The site to be bound poses a mixed chemical problem: nonpolar side chains lie close to acidic and basic ones, so a binder has to cover the oily surface while giving the neighbouring charges either partners or access to water. The target is a SEC-C motif-containing protein from Bacillales, and the binder is a helical minibinder of 90 residues. All structures here are computed, and every binding outcome is inferred from them without any measurement.

Target sequence: MRAVSPAAILKGDTQLYIDVFGNLDGIELATSVDDVTYAIFDRYCMNPNCKCNDVFLRFLTNKKDFAITLSLKTKKYEIVDKTGISEEQAIKVVKHSLKDSDKAIQLFKERYAKMKNAGREALKGIVQMDEPTRQKPDRNAPCPCGSGKKYKKCCGL

Starting binder: MSKEIAKLLAEKFINDLRNGELKEGERADTSIRIYYHFAESAKDQYNAKELFEKFEELADEFDEKGEMTEEARKKMLEIFEELLEKIKKQ

A model of the two together, with the target as the first chain:
């Protein structure tokens, strides 16, 4: 699969941890609820100049698929997408996966720092190259990192 | 990767392809990337290197075009149905 695009990083698109660090099975995170195993995949904004603190988590079974945004600052989450699962069941799975929330938050904070550093390294080549300027989001548009803040107050700082 | 998780991911991808869930956009891109890493991890464990190479070509095509063609969808489905059978046999 592909290396992470510098353009996607600058735009503030979230990137899978397994794309950057190449985990062998991409399933370092899993939880089991009512004898159903959910594989968990985490995505982060890699823009080193963005102060966003939300992680995007996708939960998969063979039939069910849902995602949340989780604030590492407030520990609050929102279910942002779901297929084949009720909101009530998705909440149960999230609560179970975060039952030791301090350890989970610390893991995601450590990964976020690694992802930001990887983003910084990836962008060193773009800064050193004579390339056409990439399009930037409108300063007042929603930030592409998914924070819900305006670009000028999030990734545009 | 456990056999349980390998079956889970193969079945999930097959269902997504059958239901037309992976046509375009960020959700489809994220899913294809997850399934790419899954297939790469499984290729040696389940003697599926040739299946992975075929899937890798289709995943690259999806990335270039930004969308799933019906031809690509059918080919990916055949690949993962065969991969799932290899997983079940072990």
């Amino acid at each position: 699969m592909r290396a992470v695009s510098p353009a996607a990083i600058l735009k503030g698109d979230t990137q899978l941890y397994i794309d950057v660090f190449g985990n062998l099975d991409g399933i370092e995170l899993a939880t089991s609820v009512d004898d159903v195993t959910y594989a968990i995949f985490d995505r982060y904004c890699m823009n080193p100049n963005c102060k966003c603190n939300d992680v995007f988590l996708r939960f998969l079974t063979n039939k069910k698929d849902f995602a949340i945004t989780l604030s590492l600052k407030t520990k609050k989450y929102e279910i942002v997408d779901k297929t084949g699962i009720s909101e009530e069941q998705a909440i149960k799975v999230v609560k179970h996966s975060l039952k030791d929330s301090d350890k989970a938050i610390q893991l995601f904070k450590e990964r976020y720092a690694k992802m930001k550093n990887a983003g910084r390294e990836a962008l060193k080549g773009i800064v050193q190259m004579d390339e056409p300027t990439r399009q930037k989001p409108d300063r007042n548009a929603p930030c592409p990192c998914g924070s819900g803040k305006k670009y000028k107050k999030c990734c545009g700082l | 990767m456990s056999k349980e998780i390998a079956k889970l991911l193969a079945e999930k991808f097959i269902n997504d392809l059958r239901n037309g869930e992976l046509k375009e956009g960020e959700r489809a891109d994220t899913s294809i990337r997850i399934y790419y890493h899954f297939a790469e991890s499984a290729k040696d464990q389940y003697n599926a290197k040739e299946l992975f190479e075929k899937f890798e070509e289709l995943a690259d095509e999806f990335d270039e075009k930004g969308e799933m063609t019906e031809e690509a969808r059918k080919k990916m489905l055949e690949i993962f149905e065969e991969l799932l059978e290899k997983i079940k046999k072990q």

At the start, binder helix 1 runs past target T37, T61, N62 and D65. Helix 2 meets the nonpolar target residues L16, I18, F41 and L60, along with charged ones including D19, R43 and R58. Each mutant is made from, and compared with, the best design so far, called the reference.

## Mutant 1: K12Q

K12Q is predicted to impair binding severely. In the reference, K12 on helix 1 lies against target T61 and N62 and forms a salt bridge with target D65. Neutral glutamine cannot supply that charge pair, a likely cause of the loss, although the mutant's placement is too uncertain to read new contacts. K12 stays.

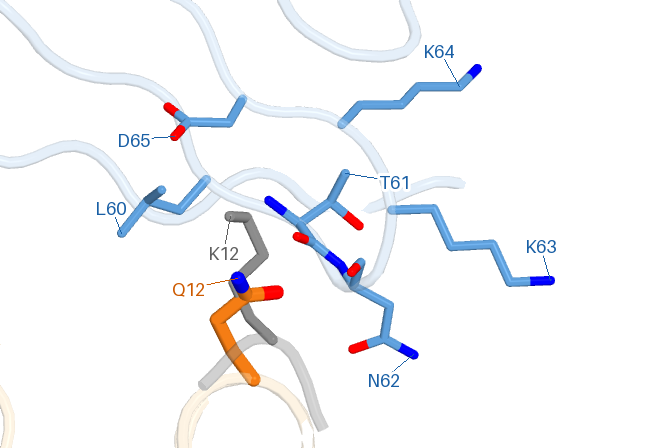
K12Q, with the old side chain in gray, the new one in orange, and target L60 through D65 in blue. Dashes in these pictures mark polar contacts in a single prediction; only those that persist from model to model count as bonds in the text.

## Mutant 2: L8S/E64R

L8S/E64R comes out ahead in the prediction. On helix 1, L8 rests against target T61, whereas S8 hydrogen-bonds to the backbone of target N62. Binder L9 also gains contact with target L60, and binder S31 a hydrogen bond to target R58. Position 64, on helix 3, makes no lasting target contact in either form. A polar residue at 8 may suit this target loop, but the two mutations are not tested apart. Both enter the reference.

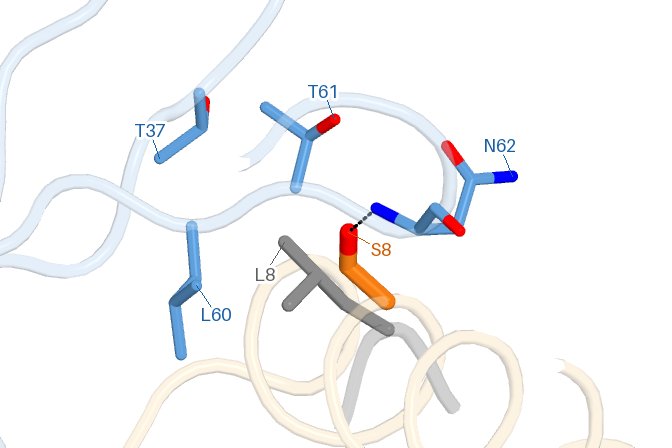
L8S beside target T37, L60, T61 and N62.

## Mutant 3: H37L

The predicted effect of H37L is negative. H37, on helix 2, hydrogen-bonds to target D19 and the backbone of target I18. Leucine still touches both, but its side chain cannot form hydrogen bonds, and binder I34 loses contact with target L16. Nonpolar contact alone seems insufficient beside the aspartate, and H37 is kept.

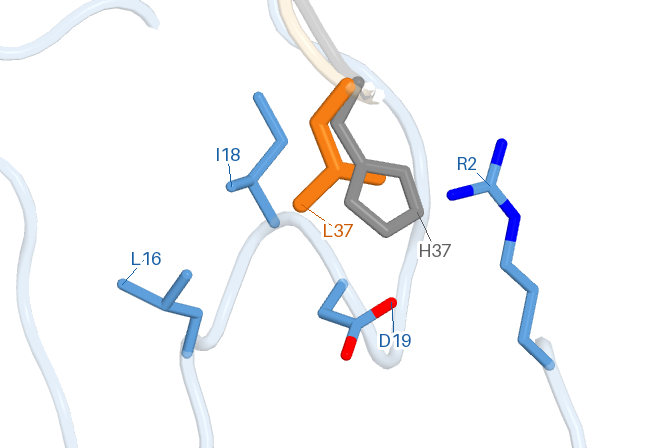
H37L near target R2, L16, I18 and D19, with the old binder overlaid on the new pose.

## Mutant 4: E4K/S41M

E4K/S41M leaves predicted binding about the same. Binder E4 hydrogen-bonds to target T37, while K4 only grazes target D35 and T37. On helix 2, S41 brushes target I27, and the longer M41 settles against target N23. Binder H37 loses its bond to the target I18 backbone. Losses and gains may cancel, or each may matter little. Neither mutation is kept.

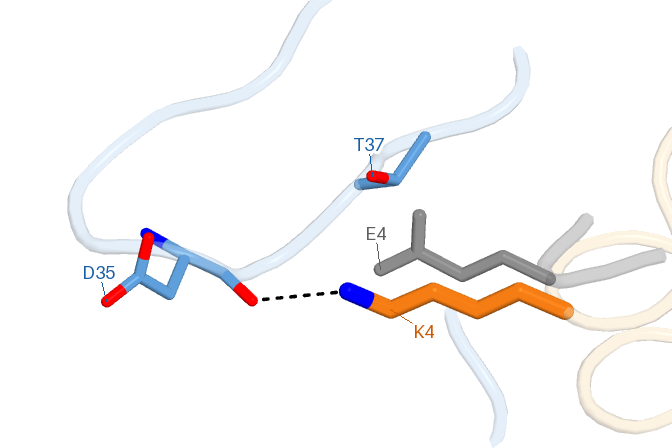
E4K beside target D35 and T37.

## Mutant 5: F38M

F38M is predicted to boost binding. F38, on helix 2, has only glancing contact with target I27, and M38 has no consistent partner. Binder E26 also comes near target D13, a pairing of like charges. These contacts do not explain the gain. M38 joins the reference.

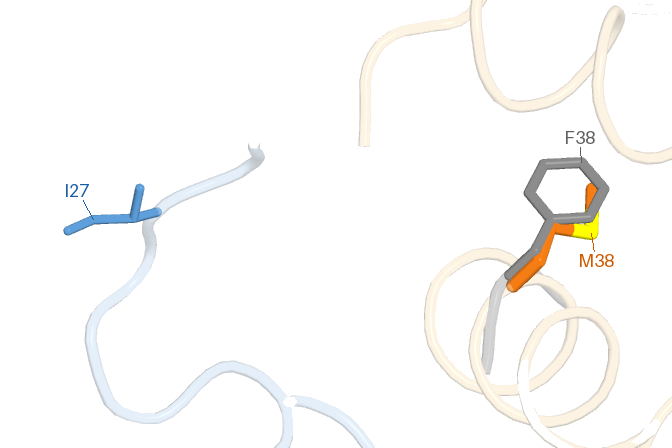
F38M with target I27.

## Mutant 6: L9A/K12G

L9A/K12G falls far behind in the prediction. Alanine gives up the hydrophobic contact of binder L9 with target F41 and L60. Glycine removes the salt bridge from binder K12 to target D65 and only skims target N62. The binder shifts, losing the contacts of E4 and I5 with target T37, while its E26 pairs with target R58. Either truncation could be responsible, and both are discarded.

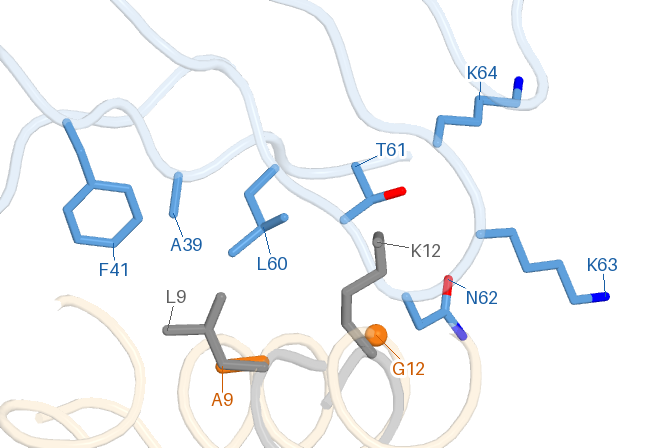
L9A/K12G with target A39, F41 and L60 through K64.

## Mutant 7: M1D/F62M

M1D/F62M is predicted to diminish binding sharply. Binder M1 is in faint contact with target E28, while D1 has no stable contact; nor does either residue at binder position 62. The hydrogen bond from binder E4 to target T37 disappears. Charge repulsion at the terminus or altered packing around helix 3 is conceivable, but the contacts settle neither the cause nor which mutation matters. The reference stands.

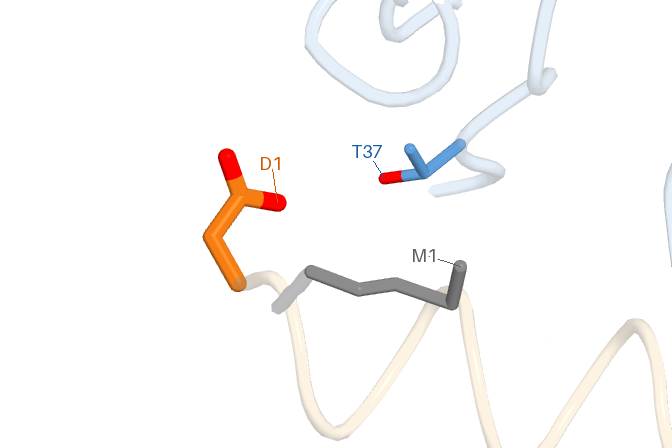
M1D with target T37, the old binder superimposed on the new pose.

## Mutant 8: L9M

L9M has a strongly negative predicted effect. Where leucine sits against target F41 and L60, methionine only just reaches F41. Binder E4 again loses its bond to target T37, and binder D16 approaches the like charge of target D65. A flexible, unbranched chain probably fits this spot less well despite its similar hydrophobicity. L9 stays.

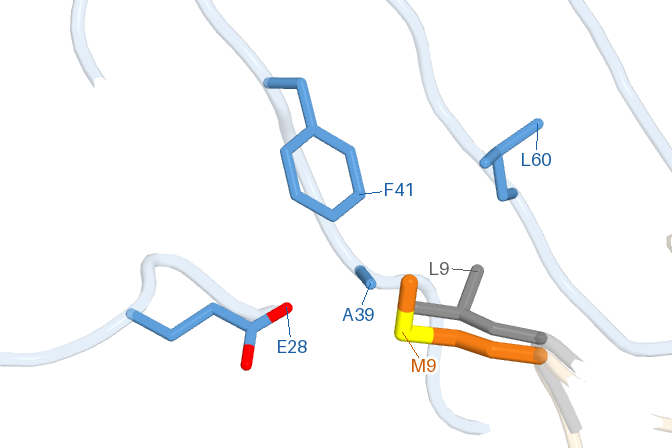
L9M among target E28, A39, F41 and L60.

## Mutant 9: H37T

H37T comes out behind in the prediction. Threonine keeps contact with target I18 but loses histidine's contact and hydrogen bond with target D19, perhaps because it is too short. Leucine lacks the same bond, which suggests that reaching D19 with a polar group is what matters. H37 is retained.

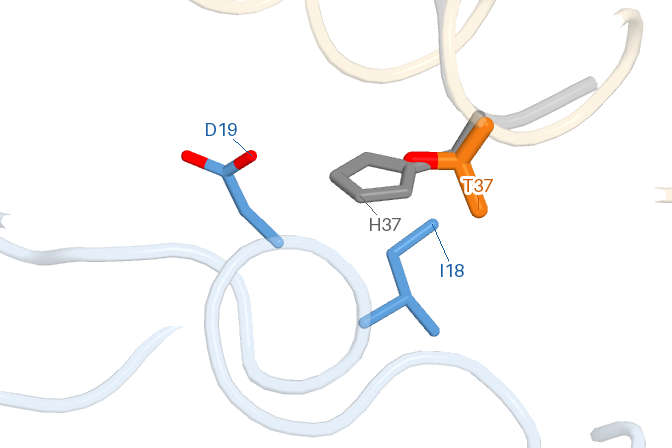
H37T beside target I18 and D19.

## Mutant 10: D60T

With D60T, predicted binding is essentially unchanged. D60, on helix 3, lies at the fringe of target M1 and R2, and threonine makes no persistent contact. So marginal an interaction apparently costs little to lose. The reference keeps D60.

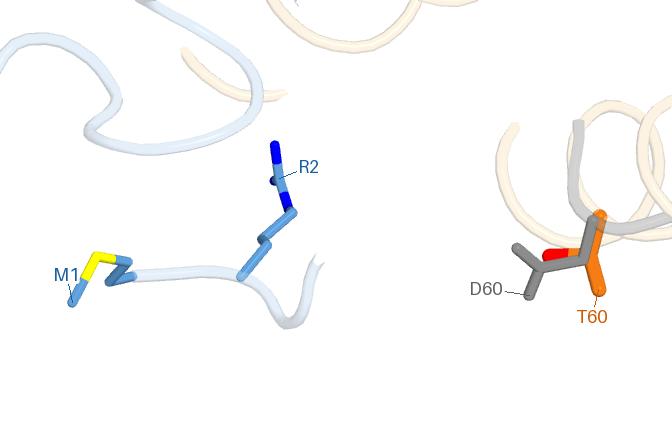
D60T with target M1 and R2.

## Mutant 11: S8N

S8N is predicted to improve binding. Serine's hydrogen bond to the target N62 backbone gives way to asparagine resting against N62, so that particular bond appears dispensable. Asparagine may cover the loop better while remaining polar. The like-charge approach of binder E26 to target D13 also disappears. N8 is carried forward.

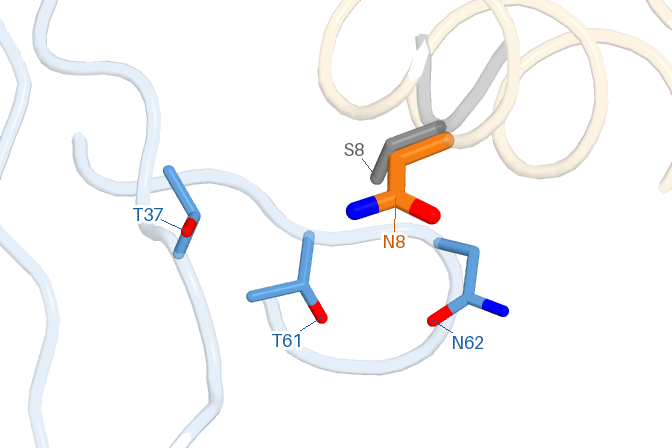
S8N beside target T37, T61 and N62.

## Mutant 12: E40Y

E40Y comes out level with the reference in the prediction. Neither glutamate nor tyrosine at this helix 2 position engages the target consistently, which probably explains why swapping a charge for a ring matters so little. The mutation is not kept.

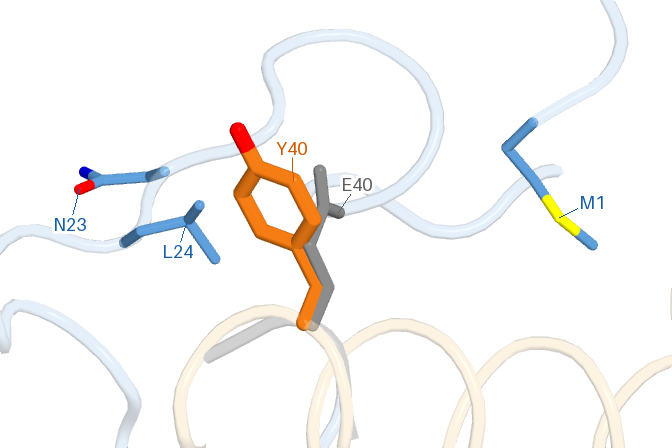
E40Y with target M1, N23 and L24.

## Mutant 13: L9I

L9I is predicted to impair binding greatly. Isoleucine contacts target I27 in place of F41 and L60, and binder K12 picks up target K63. Since isoleucine matches leucine in size but branches closer to the backbone, shape is the likely issue. L9 remains.

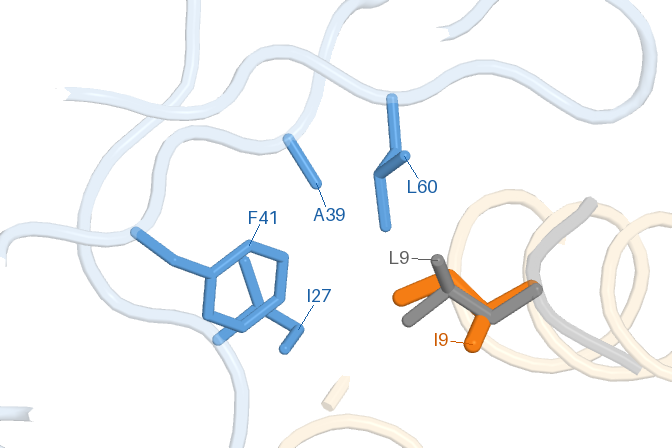
L9I among target I27, A39, F41 and L60.

## Mutant 14: I5F

The prediction puts I5F far behind. On helix 1, I5 leans on target T37; phenylalanine meets target A39 instead, and the neighbouring binder E4 loses its hydrogen bond to T37. The larger ring may unsettle this end of the helix. I5 is kept.

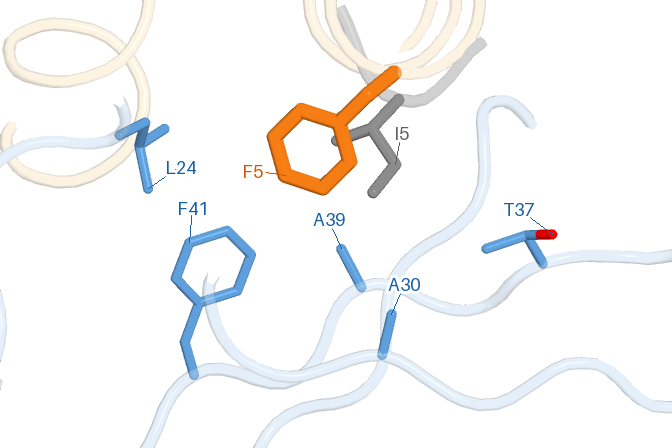
I5F with target L24, A30, T37, A39 and F41.

## Mutant 15: T30I

The predicted effect of T30I is positive. On helix 2, T30 touches target L16 and R43, while I30 contacts only R43, and binder E26 loses its salt bridge to that arginine. These losses do not account for a gain, though isoleucine may suit the aliphatic stretch of R43 better than a hydroxyl-bearing side chain does. I30 enters the reference.

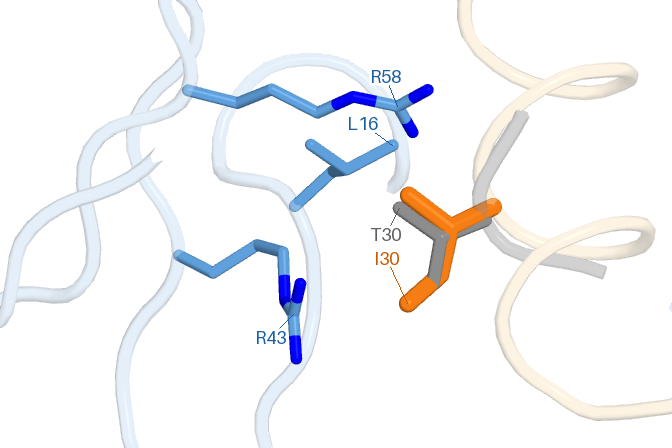
T30I near target L16, R43 and R58.

## Mutant 16: L9F

L9F is predicted to diminish binding by a wide margin. Phenylalanine preserves leucine's contacts with target F41 and L60 and adds target A39. Binder M38 now reaches target F41, and binder D63 target M1. The added contacts leave the loss unexplained, but a ring that fits awkwardly would agree with the shape preference suggested by the other mutations here. The reference is unchanged.

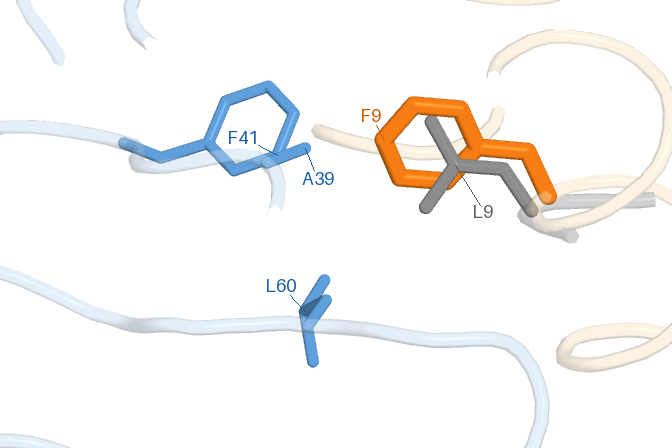
L9F beside target A39, F41 and L60.

## Mutant 17: S41K

S41K makes no appreciable difference to predicted binding. Binder S41 scarcely reaches target N23, whereas lysine lies against it, as methionine does in E4K/S41M. Extra contact with this loop residue seems to add little, and S41 stays.

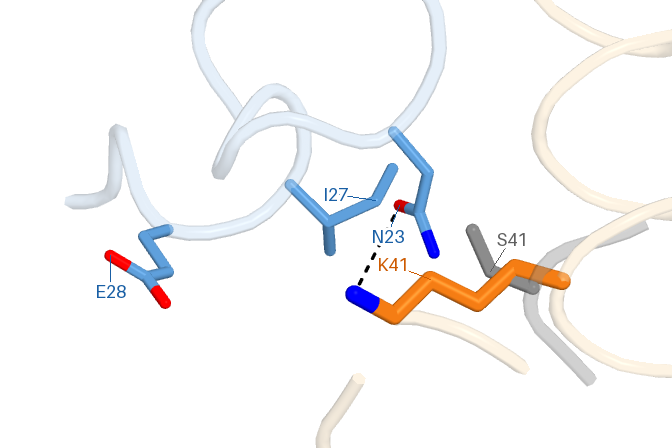
S41K near target N23, I27 and E28.

## The resulting design

The best design is mutant 15, which comes out far ahead of the start in the prediction and has a confidently modelled interface. It carries L8N/T30I/F38M/E64R, with N8 reached by way of serine.

Final binder: MSKEIAKNLAEKFINDLRNGELKEGERADISIRIYYHMAESAKDQYNAKELFEKFEELADEFDRKGEMTEEARKKMLEIFEELLEKIKKQ

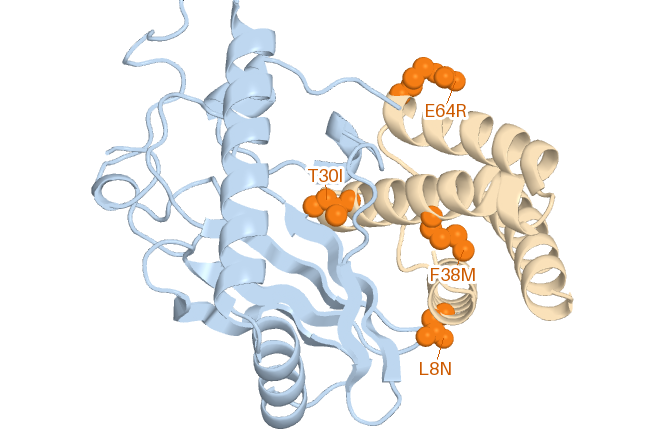
The final complex, with the target in pale blue, the binder in pale orange and the side chains that differ from the start as orange spheres.

## What this target wants from a binder

The predictions favor a closely fitted hydrophobic centre, with binder L9 on target F41 and L60, and binder I34 covering the same pair plus target L16. Leucine is preferred at 9 over methionine, isoleucine and phenylalanine. Isoleucine suits binder position 5, against target T37, and position 30, against target R43.

Around that centre, they favor a positive K12 for target D65, an H37 that hydrogen-bonds to target D19, and a compact polar N8 at the target's T61 and N62. The final model also has salt bridges from binder R27, R33 and D63 to target D65, D19 and R2 respectively, although these binder residues, like I34, are untested by mutation. Methionine is favored over phenylalanine at binder position 38 for no evident interface reason, while the mutations tried at 40, 41 and 60 appear to matter little.

The predictions argue against reshaping binder L9, placing a bulky ring at 5, neutralizing K12 or removing the hydrogen bond of H37. They also disfavor M1D/F62M as a pair, a reminder that residues with little target contact are not necessarily free to change.